# An antibody Fv against a putative Pseudomonas lipoprotein

The starting design was an antibody Fv that lay across the strands and adjoining loops of a putative lipoprotein from Pseudomonas. All structures and binding effects described here were computed and would need confirming by experiment.

Target sequence: MHVNGNKPAWNVNVSGKGMVLEREGLAPLALPYVEEKLPDGSFSVSSEANNQRIEIWVAPQRCVDSVNGSVQHLTAELRINGQAQRGCGYYGGSRDE

Starting design: VH: EVQLQQSGPVLVKPGASVKISCKASGYTFTGRSMHWVRQSNGKSLEWIGRIGPSDGSTSYKHNFKDKASLTVDKSSSTAYMELHSLTSEDSAVYYCARTHLHYWGQGTTLTVSS VL: QAVVTQESALTTSPGETVTLTCRSSTGAITEYNSVNWVQEKPDHLFTGLIAGTKWRGPGVPARFSGSLIGDKAALTITGAQTEDEAIYFCALDPNNRIVFGGGTKLTVL

This is the structural model for those sequences.
């Protein structure tokens, strides 16, 4: 799964190897995670490290990227210590696939 | 299935210390923080603190900084709260609850009586 | 320190829609805050219903929804059932520090 947002730029890749968070101007974080299935095909992926709580909330809803206008199949919300940032996402590899 | 199993009820005298356990199962223990909450007189909830089980990092409500000590044992997937210098005002039901607060332990009744 | 305020009690009937609110003393609750809703049923049975303001927890019935209404957080029960009689707490979670509201006793008659 890949999710990303703008203002500020961030992206997260979730795989069997872990969760990798990248943020503008910060070093990448690679973390173990807990996934929970939620109602209506939604789910959460979360991890805590270094006195920070990092959460990804995902719903299977149409999402239009605010910068490039591309249409993706997931809405995403990144929360770091409770503070939200919005984004879009998709499953699998790059959308160029 | 996520489960949080707490240790049994405790009756102690003022000035004592107690250690309450919360054994977690059904998820990757190091992936989610454990919160501790007390409920006095069956009404209000008061957040005590939180522990991150991967690195042991803690945060406490300011009035609990000298009252509570949070620890974890990763090998047994168990979180602990030690309460110090107990008074009758500390009599309450104490809960562990995992981050996002969907899952709570069954509660541990603490009675501090002379 | 933030004070989180809820209605002390509300009464509804089976099949009705009821909305519980949660207000913060430090200002408006916005989309950049995280609000949890927790249900306490008799015999100290606690269950989280809503996390992250709007996200239903695992197994939570669709009649429960979380939202923002004006400067408050809200829990709406669409088609209340008798089993929904409980105490409902909102919890505001700034910076990994939780502040609970006083709880709303919901009566379903």
């Amino acid at each position: 799964m890949h999710v990303n947002g703008n203002k500020p730029a961030w992206n997260v890749n979730v795989s069997g190897k872990g969760m990798v968070l990248e943020r503008e101007g910060l070093a990448p974080l690679a973390l173990p995670y807990v996934e929970e299935k939620l109602p209506d095909g939604s789910f959460s992926v979360s991890s805590e490290a270094n006195n920070q709580r990092i959460e990804i909330w995902v719903a299977p809803q149409r999402c239009v990227d605010s910068v490039n206008g591309s249409v993706q199949h997931l809405t995403a919300e990144l929360r770091i210590n409770g503070q939200a940032q919005r984004g879009c996402g998709y499953y699998g590899g790059s959308r160029d696939e | 299935e996520v489960q949080l199993q707490q240790s049994g009820p405790v009756l102690v005298k003022p000035g004592a210390s107690v250690k309450i356990s919360c054994k977690a199962s059904g998820y990757t223990f190091t992936g989610r923080s454990m919160h501790w909450v007390r409920q006095s007189n069956g009404k209000s909830l008061e957040w005590i603190g939180r522990i991150g089980p991967s690195d042991g990092s803690t945060s406490y409500k300011h009035n609990f900084k000298d009252k509570a000590s949070l620890t974890v044992d990763k090998s047994s997937s168990t979180a602990y709260m030690e309460l110090h210098s107990l008074t009758s005002e500390d009599s309450a039901v104490y809960y562990c609850a995992r981050t996002h607060l969907h899952y709570w332990g069954q509660g541990t009744t603490l009675t501090v009586s002379s | 320190q933030a004070v989180v305020t809820q209605e002390s009690a509300l009464t509804t009937s089976p099949g009705e829609t009821v909305t519980l609110t949660c207000r913060s003393s430090t200002g408006a609750i916005t989309e950049y805050n995280s609000v949890n809703w927790v249900q306490e049923k008799p015999d100290h049975l606690f269950t989280g219903l809503i996390a992250g303001t709007k996200w239903r927890g695992p197994g939570v019935p669709a009649r429960f929804s979380g939202s923002l209404i004006g400067d408050k957080a809200a829990l709406t029960i669409t088609g209340a059932q008798t089993e929904d009689e409980a105490i409902y707490f909102c919890a505001l979670d700034p910076n990994n520090r939780i502040v609970f509201g006083g709880g709303t006793k919901l009566t379903v008659l």

Numbering is sequential along each chain. Binder residues carry VH or VL, and all others belong to the target.

The heavy chain faced an acidic stretch, where VH R32 and VH R98 paired with target E36 and VH R50 with E48. In the light chain, VL W55 rested on a patch around target W57, while VL R56 paired with D40 and VL D93 with R53. Each trial mutated the best design so far, called the parent, and was compared with it.

## The target's asparagine loops and L38

Trial 1 made VH D55->Y, replacing an aspartate that hydrogen-bonded to the backbone of target N50. The variant was a poorer predicted binder and could not be placed reliably on the target. A bulky ring may have been ill suited to a site where a short carboxylate met the backbone.

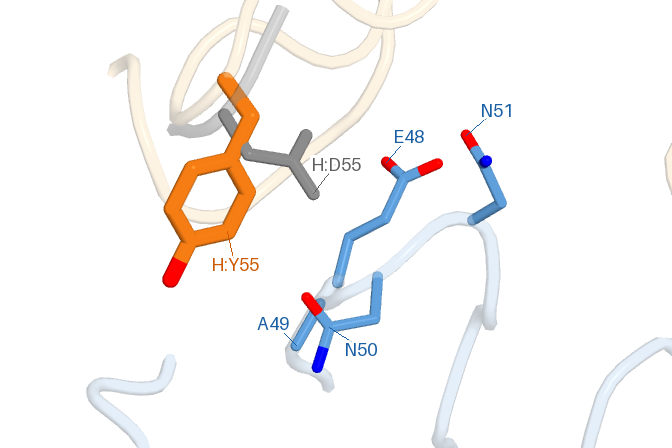
VH D55->Y beside target N50 and N51, with the old side chain gray, the new one orange and target residues blue. These views use one predicted model apiece and draw its polar contacts as dashes; the text follows the consensus of the predictions, so the two can differ.

Trial 2 combined VH S57->N and VL N96->V. The serine had lain against target N51, and the asparagine had hydrogen-bonded to N81. Predicted affinity was about the same, so the parent stayed. VH N57 gained a hydrogen bond to N51 as VH R50 lost its own, VL V96 only grazed R53, and the VL D93 salt bridge disappeared. Gains and losses may have offset each other.

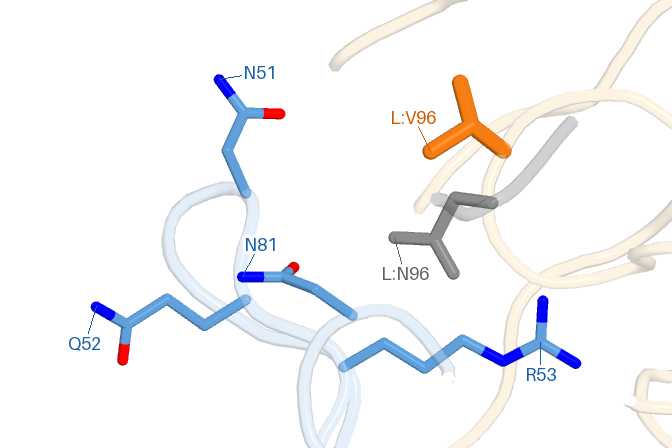
VL N96->V with target N51, R53 and N81.

In trial 3, VL P58->V altered a residue resting on target L38. Predicted binding was essentially unchanged, and the mutation was not kept. Valine also lay against L38, suggesting that either small nonpolar side chain served, although some contacts with V34 and N81 were lost elsewhere.

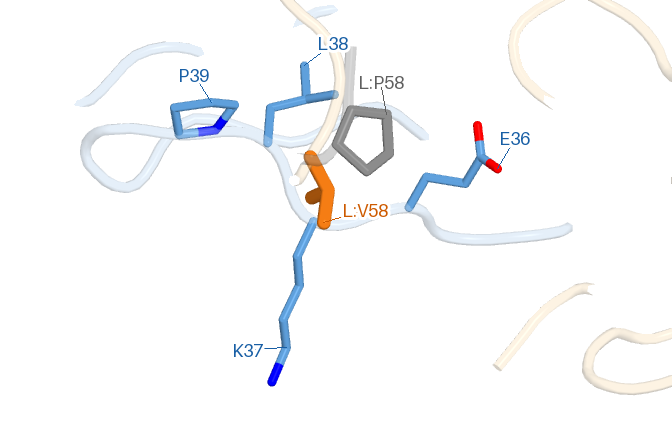
VL P58->V next to target L38 and P39.

## CDR-H1 and the V34 strand

Trial 4 introduced VH R32->Y. The arginine had touched target V34, E36 and S46, forming a salt bridge with E36 and hydrogen bonds to S46 and the V34 backbone. This was a better predicted binder and became the parent. Tyrosine kept only the packing on V34, where VH T28 replaced VH Y27, and VH S57 gained a hydrogen bond to N51. An aromatic face probably suited the nonpolar valine, and the lost salt bridge may have been dispensable because VH R98 still paired with E36.

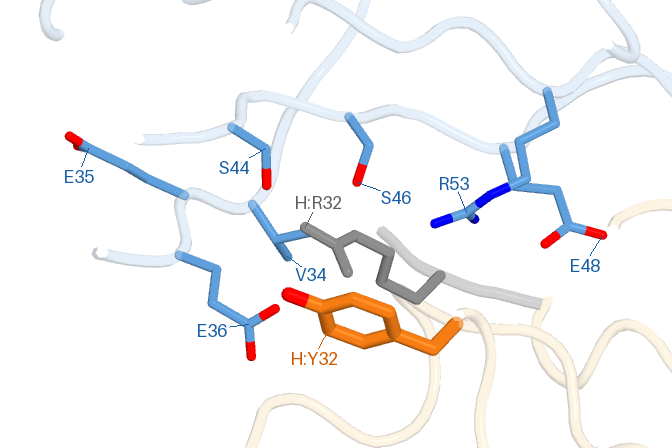
VH R32->Y with target V34, E36 and S46.

Trial 5 brought together VH G31->L, VH R98->L and VL Y32->H. The glycine backbone had hydrogen-bonded to target R53, the arginine had paired with E36, and the tyrosine had brushed G82, Q83 and A84. Predicted affinity was far lower, and no dependable binding mode emerged. Removing the remaining salt bridge to E36 was a plausible cause, but the three effects could not be separated.

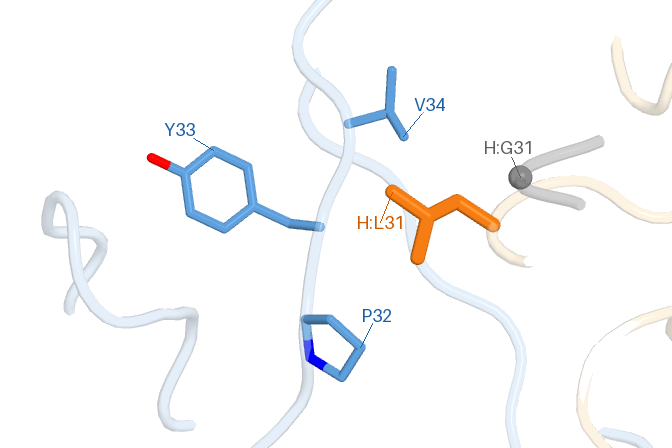
VH G31->L near target P32, Y33 and V34.

## The W57 patch and the surroundings of E48

Trial 6 paired VL S34->A with VL W55->Y. The serine had scarcely reached target R79, whereas the tryptophan had covered S42, W57, V58 and A59 and hydrogen-bonded to E77. The result was a poorer predicted binder. Alanine remained marginal, and tyrosine retained only W57, so the smaller ring probably left the patch underfilled.

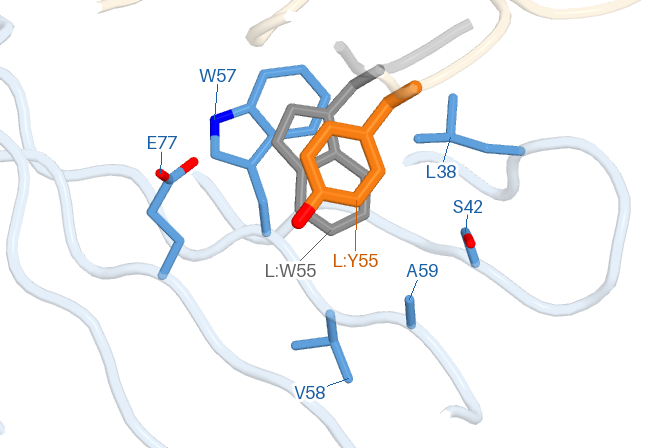
VL W55->Y against target S42, W57, V58, A59 and E77.

The mutations in trial 7 were VH D55->S, VH Y103->N and VL S34->Q. In the parent, these residues made glancing contacts with the target's N50–N51 loop, E36 and R79, respectively. The variant was a much poorer predicted binder, with an uncertain position on the target. Such faint original contacts did not explain so large a loss.

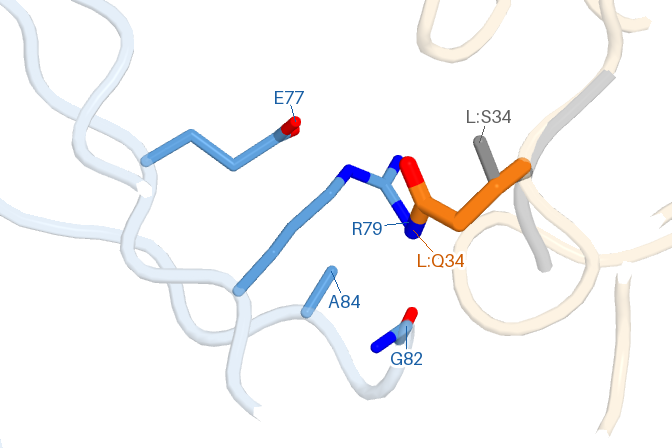
VL S34->Q, laid onto the parent's pose, near target R79, G82 and A84.

Trial 8 made the single mutation VH G52->Y, at a glycine just within reach of target E48. Predicted affinity fell sharply, and the complex could not be modelled with confidence. There was probably no room for a ring, or the loop needed the backbone freedom of glycine.

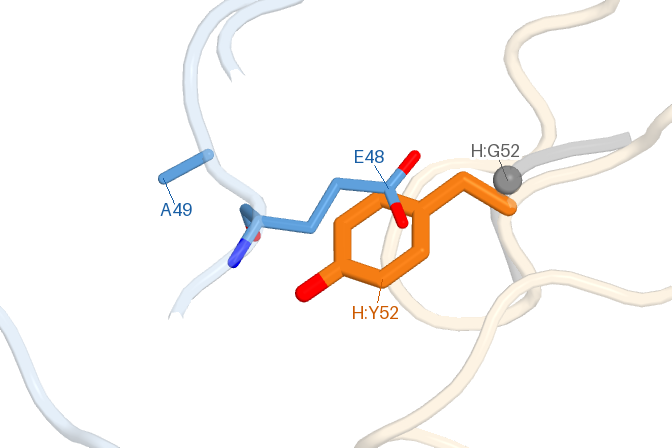
VH G52->Y, overlaid on the parent's pose, beside target E48 and A49.

Trial 9 combined VH T28->S, VL S34->G and VL N96->R. The threonine had rested on target V34, while the serine and asparagine had skimmed R79 and N81. Predicted affinity was much lower, with no trustworthy pose. A lost methyl group, a looser loop or the bulk of arginine could each have contributed.

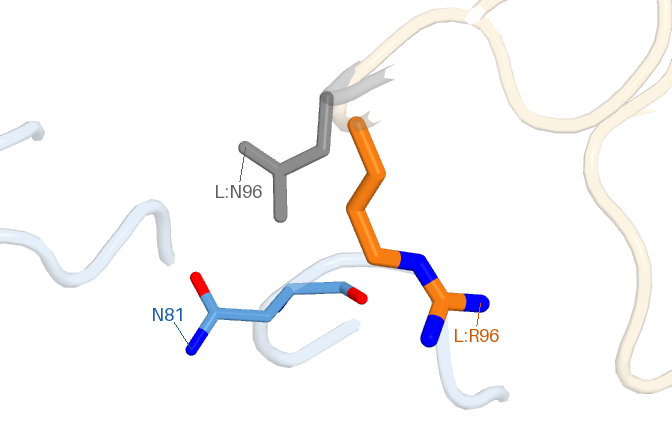
VL N96->R, placed on the parent's pose, near target N81.

In trial 10, VH S33->K accompanied VL W55->R. The serine had hydrogen-bonded to target E48 through both backbone and side chain, and the tryptophan had spanned the W57 patch. This was a far poorer predicted binder, and its placement was unresolved. Although E48 and E77 offered opposite charges nearby, long cationic side chains may have been unable to replace close hydrogen bonds and a broad ring.

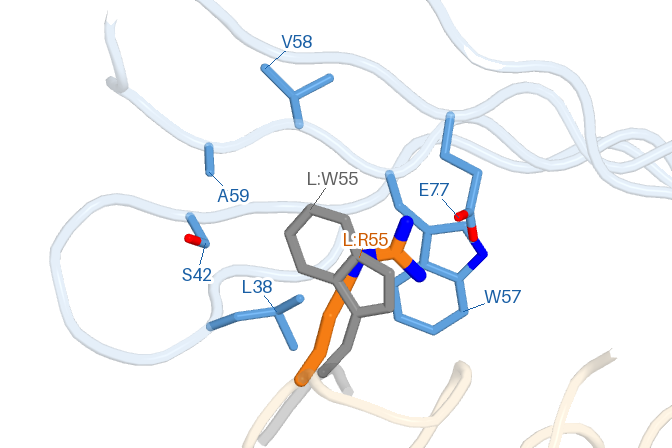
VL W55->R, superimposed on the parent's pose, with target W57, A59 and E77.

## CDR-H3 and the charged strands

Trial 11 tested VH H102->F, where the histidine had lightly touched target E36. Predicted affinity was higher, and the mutation was carried forward. Phenylalanine made only slight contact with E36 and L38. A less polar ring may have suited the neighbourhood of the leucine, though the contacts alone explained little.

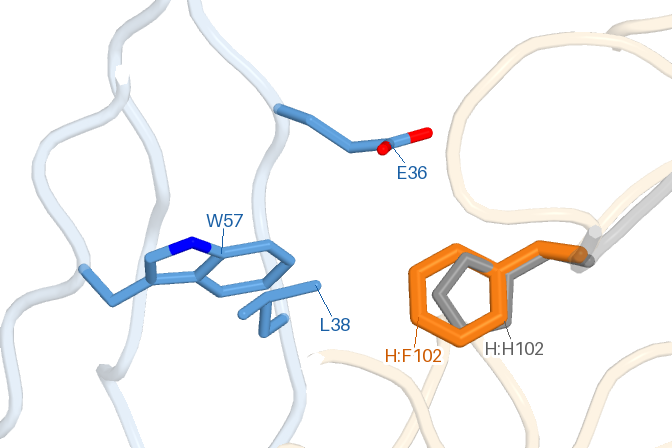
VH H102->F among target E36, L38 and W57.

Trial 12 made VH R50->I, VH D55->E and VL N96->G. The arginine had formed a salt bridge with target E48, the aspartate had grazed N50, and the asparagine had brushed N51 and N81. Together they gave a much poorer predicted binder. Isoleucine had no lasting contact, the other two replacements stayed peripheral, and VH S33 lost its backbone hydrogen bond to E48. A weakened hold on E48 was probably part of the cause.

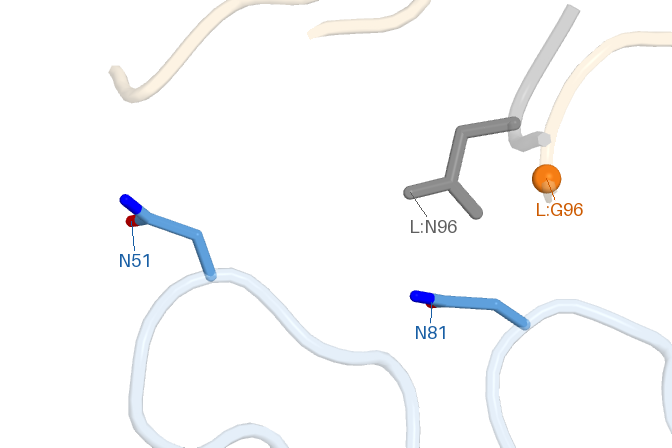
VL N96->G with target N51 and N81.

Trial 13 changed that same partner of target E48 on its own, with VH R50->V. Predicted affinity was lower. Like isoleucine, valine made no consistent contact with the target, which suggested that the length and charge of arginine mattered. The drop was smaller than in trial 12, so the accompanying mutations there may have added to the cost.

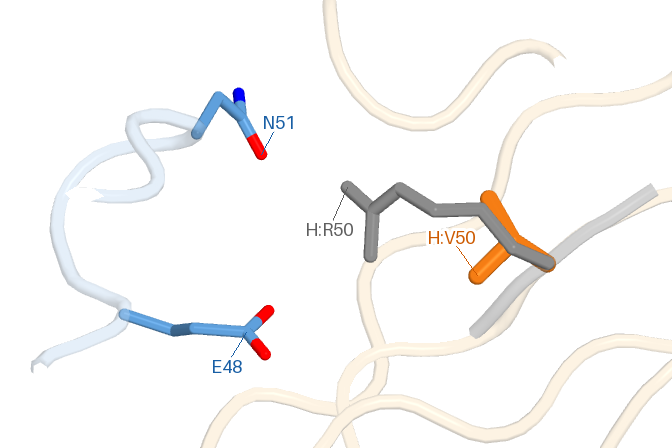
VH R50->V near target E48 and N51.

Trial 14 joined VH T99->D with VL P94->D. The threonine had lain against target R53, and the proline had no regular partner on the target. The pair yielded a better predicted binder, which became the parent. VH D99 formed a salt bridge with R53 despite the like charge of nearby E55, while VL D94 stayed out of steady contact. Elsewhere, VH Y32 settled against S46, VH S57 against N51 and VH F102 against W57. The salt bridge was a plausible contributor, but neither mutation was tested alone.

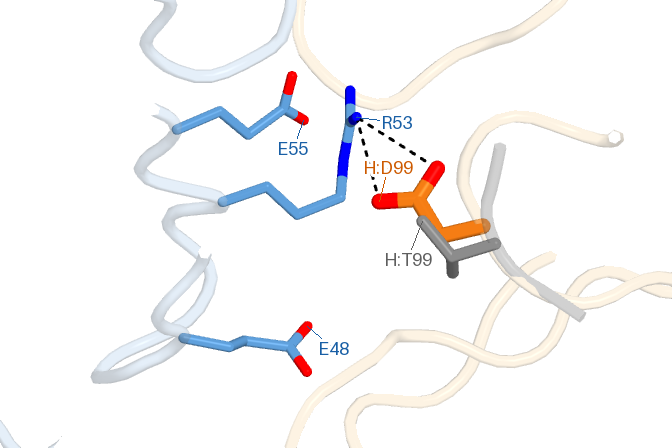
VH T99->D with target E48, R53 and E55.

## CDR-L2 and CDR-H2

Trial 15 combined VH S54->H, at a serine just touching target E48, with VL W55->M, at the tryptophan covering the W57 patch and bonded to E77. Predicted affinity was far lower. Histidine still only grazed E48, while methionine reached L38 and W57 but gave up the rest of the patch and the hydrogen bond. As with the tyrosine and arginine variants, loss of the indole ring was a likely factor.

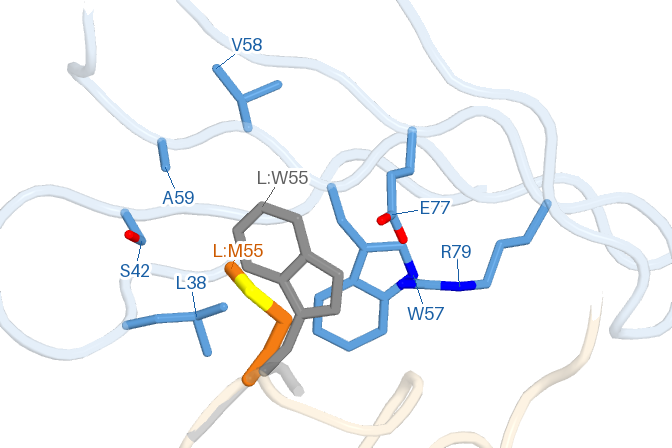
VL W55->M against target L38, W57 and E77.

Trial 16 introduced VH S57->K, VH T58->H and VL D94->W. The serine had rested on target N51, the threonine had hardly reached it, and the aspartate had no stable contact. Predicted affinity was higher, and all three were kept. VH K57 lay along N50 and hydrogen-bonded to it, the VH H58 backbone bonded to N51, and VL W94 brushed N81. Fuller engagement of the asparagine loop may have helped, though the gain belonged to the set.

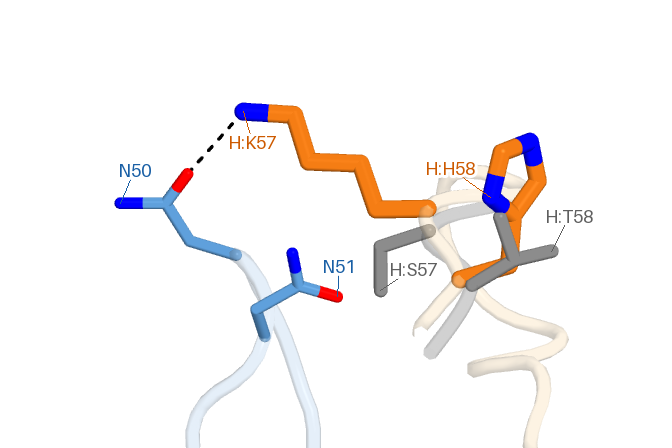
VH S57->K and VH T58->H beside target N50 and N51.

## The interface as a whole

The design from trial 16 was the best overall and a far better predicted binder than the start. It carried VH R32->Y, VH S57->K, VH T58->H, VH T99->D, VH H102->F and, by way of aspartate, VL P94->W.

Final design: VH: EVQLQQSGPVLVKPGASVKISCKASGYTFTGYSMHWVRQSNGKSLEWIGRIGPSDGKHSYKHNFKDKASLTVDKSSSTAYMELHSLTSEDSAVYYCARDHLFYWGQGTTLTVSS VL: QAVVTQESALTTSPGETVTLTCRSSTGAITEYNSVNWVQEKPDHLFTGLIAGTKWRGPGVPARFSGSLIGDKAALTITGAQTEDEAIYFCALDWNNRIVFGGGTKLTVL

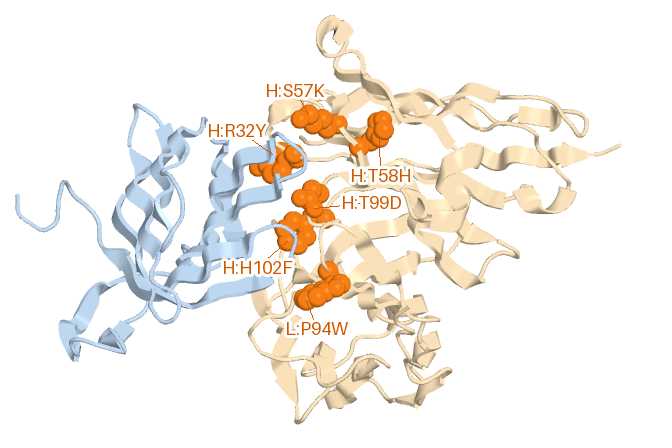
The whole final complex, with the target pale blue, the binder pale orange and side chains that differ from the start as orange spheres.

The predictions favored aromatic side chains over the target's nonpolar patches: tyrosine at VH 32 against V34, phenylalanine at VH 102 near L38 and W57, and tryptophan at VL 55 across the W57 patch. Every variant lacking that tryptophan had lower predicted affinity, although each carried another mutation.

They also favored well-placed charges, most clearly arginine at VH 50 for target E48. Support for arginine at VH 98 opposite E36 and aspartate at VH 99 opposite R53 came from combined mutations, as did support for hydrogen bonds from VH K57 and the VH H58 backbone to N50 and N51.

The predictions disfavored tyrosine at VH 52 or VH 55, where small residues fitted, and branched nonpolar side chains at VH 50. Opposite charge alone was an unreliable guide, since at VH 32 a simply packed ring gave higher predicted affinity than an arginine with a salt bridge.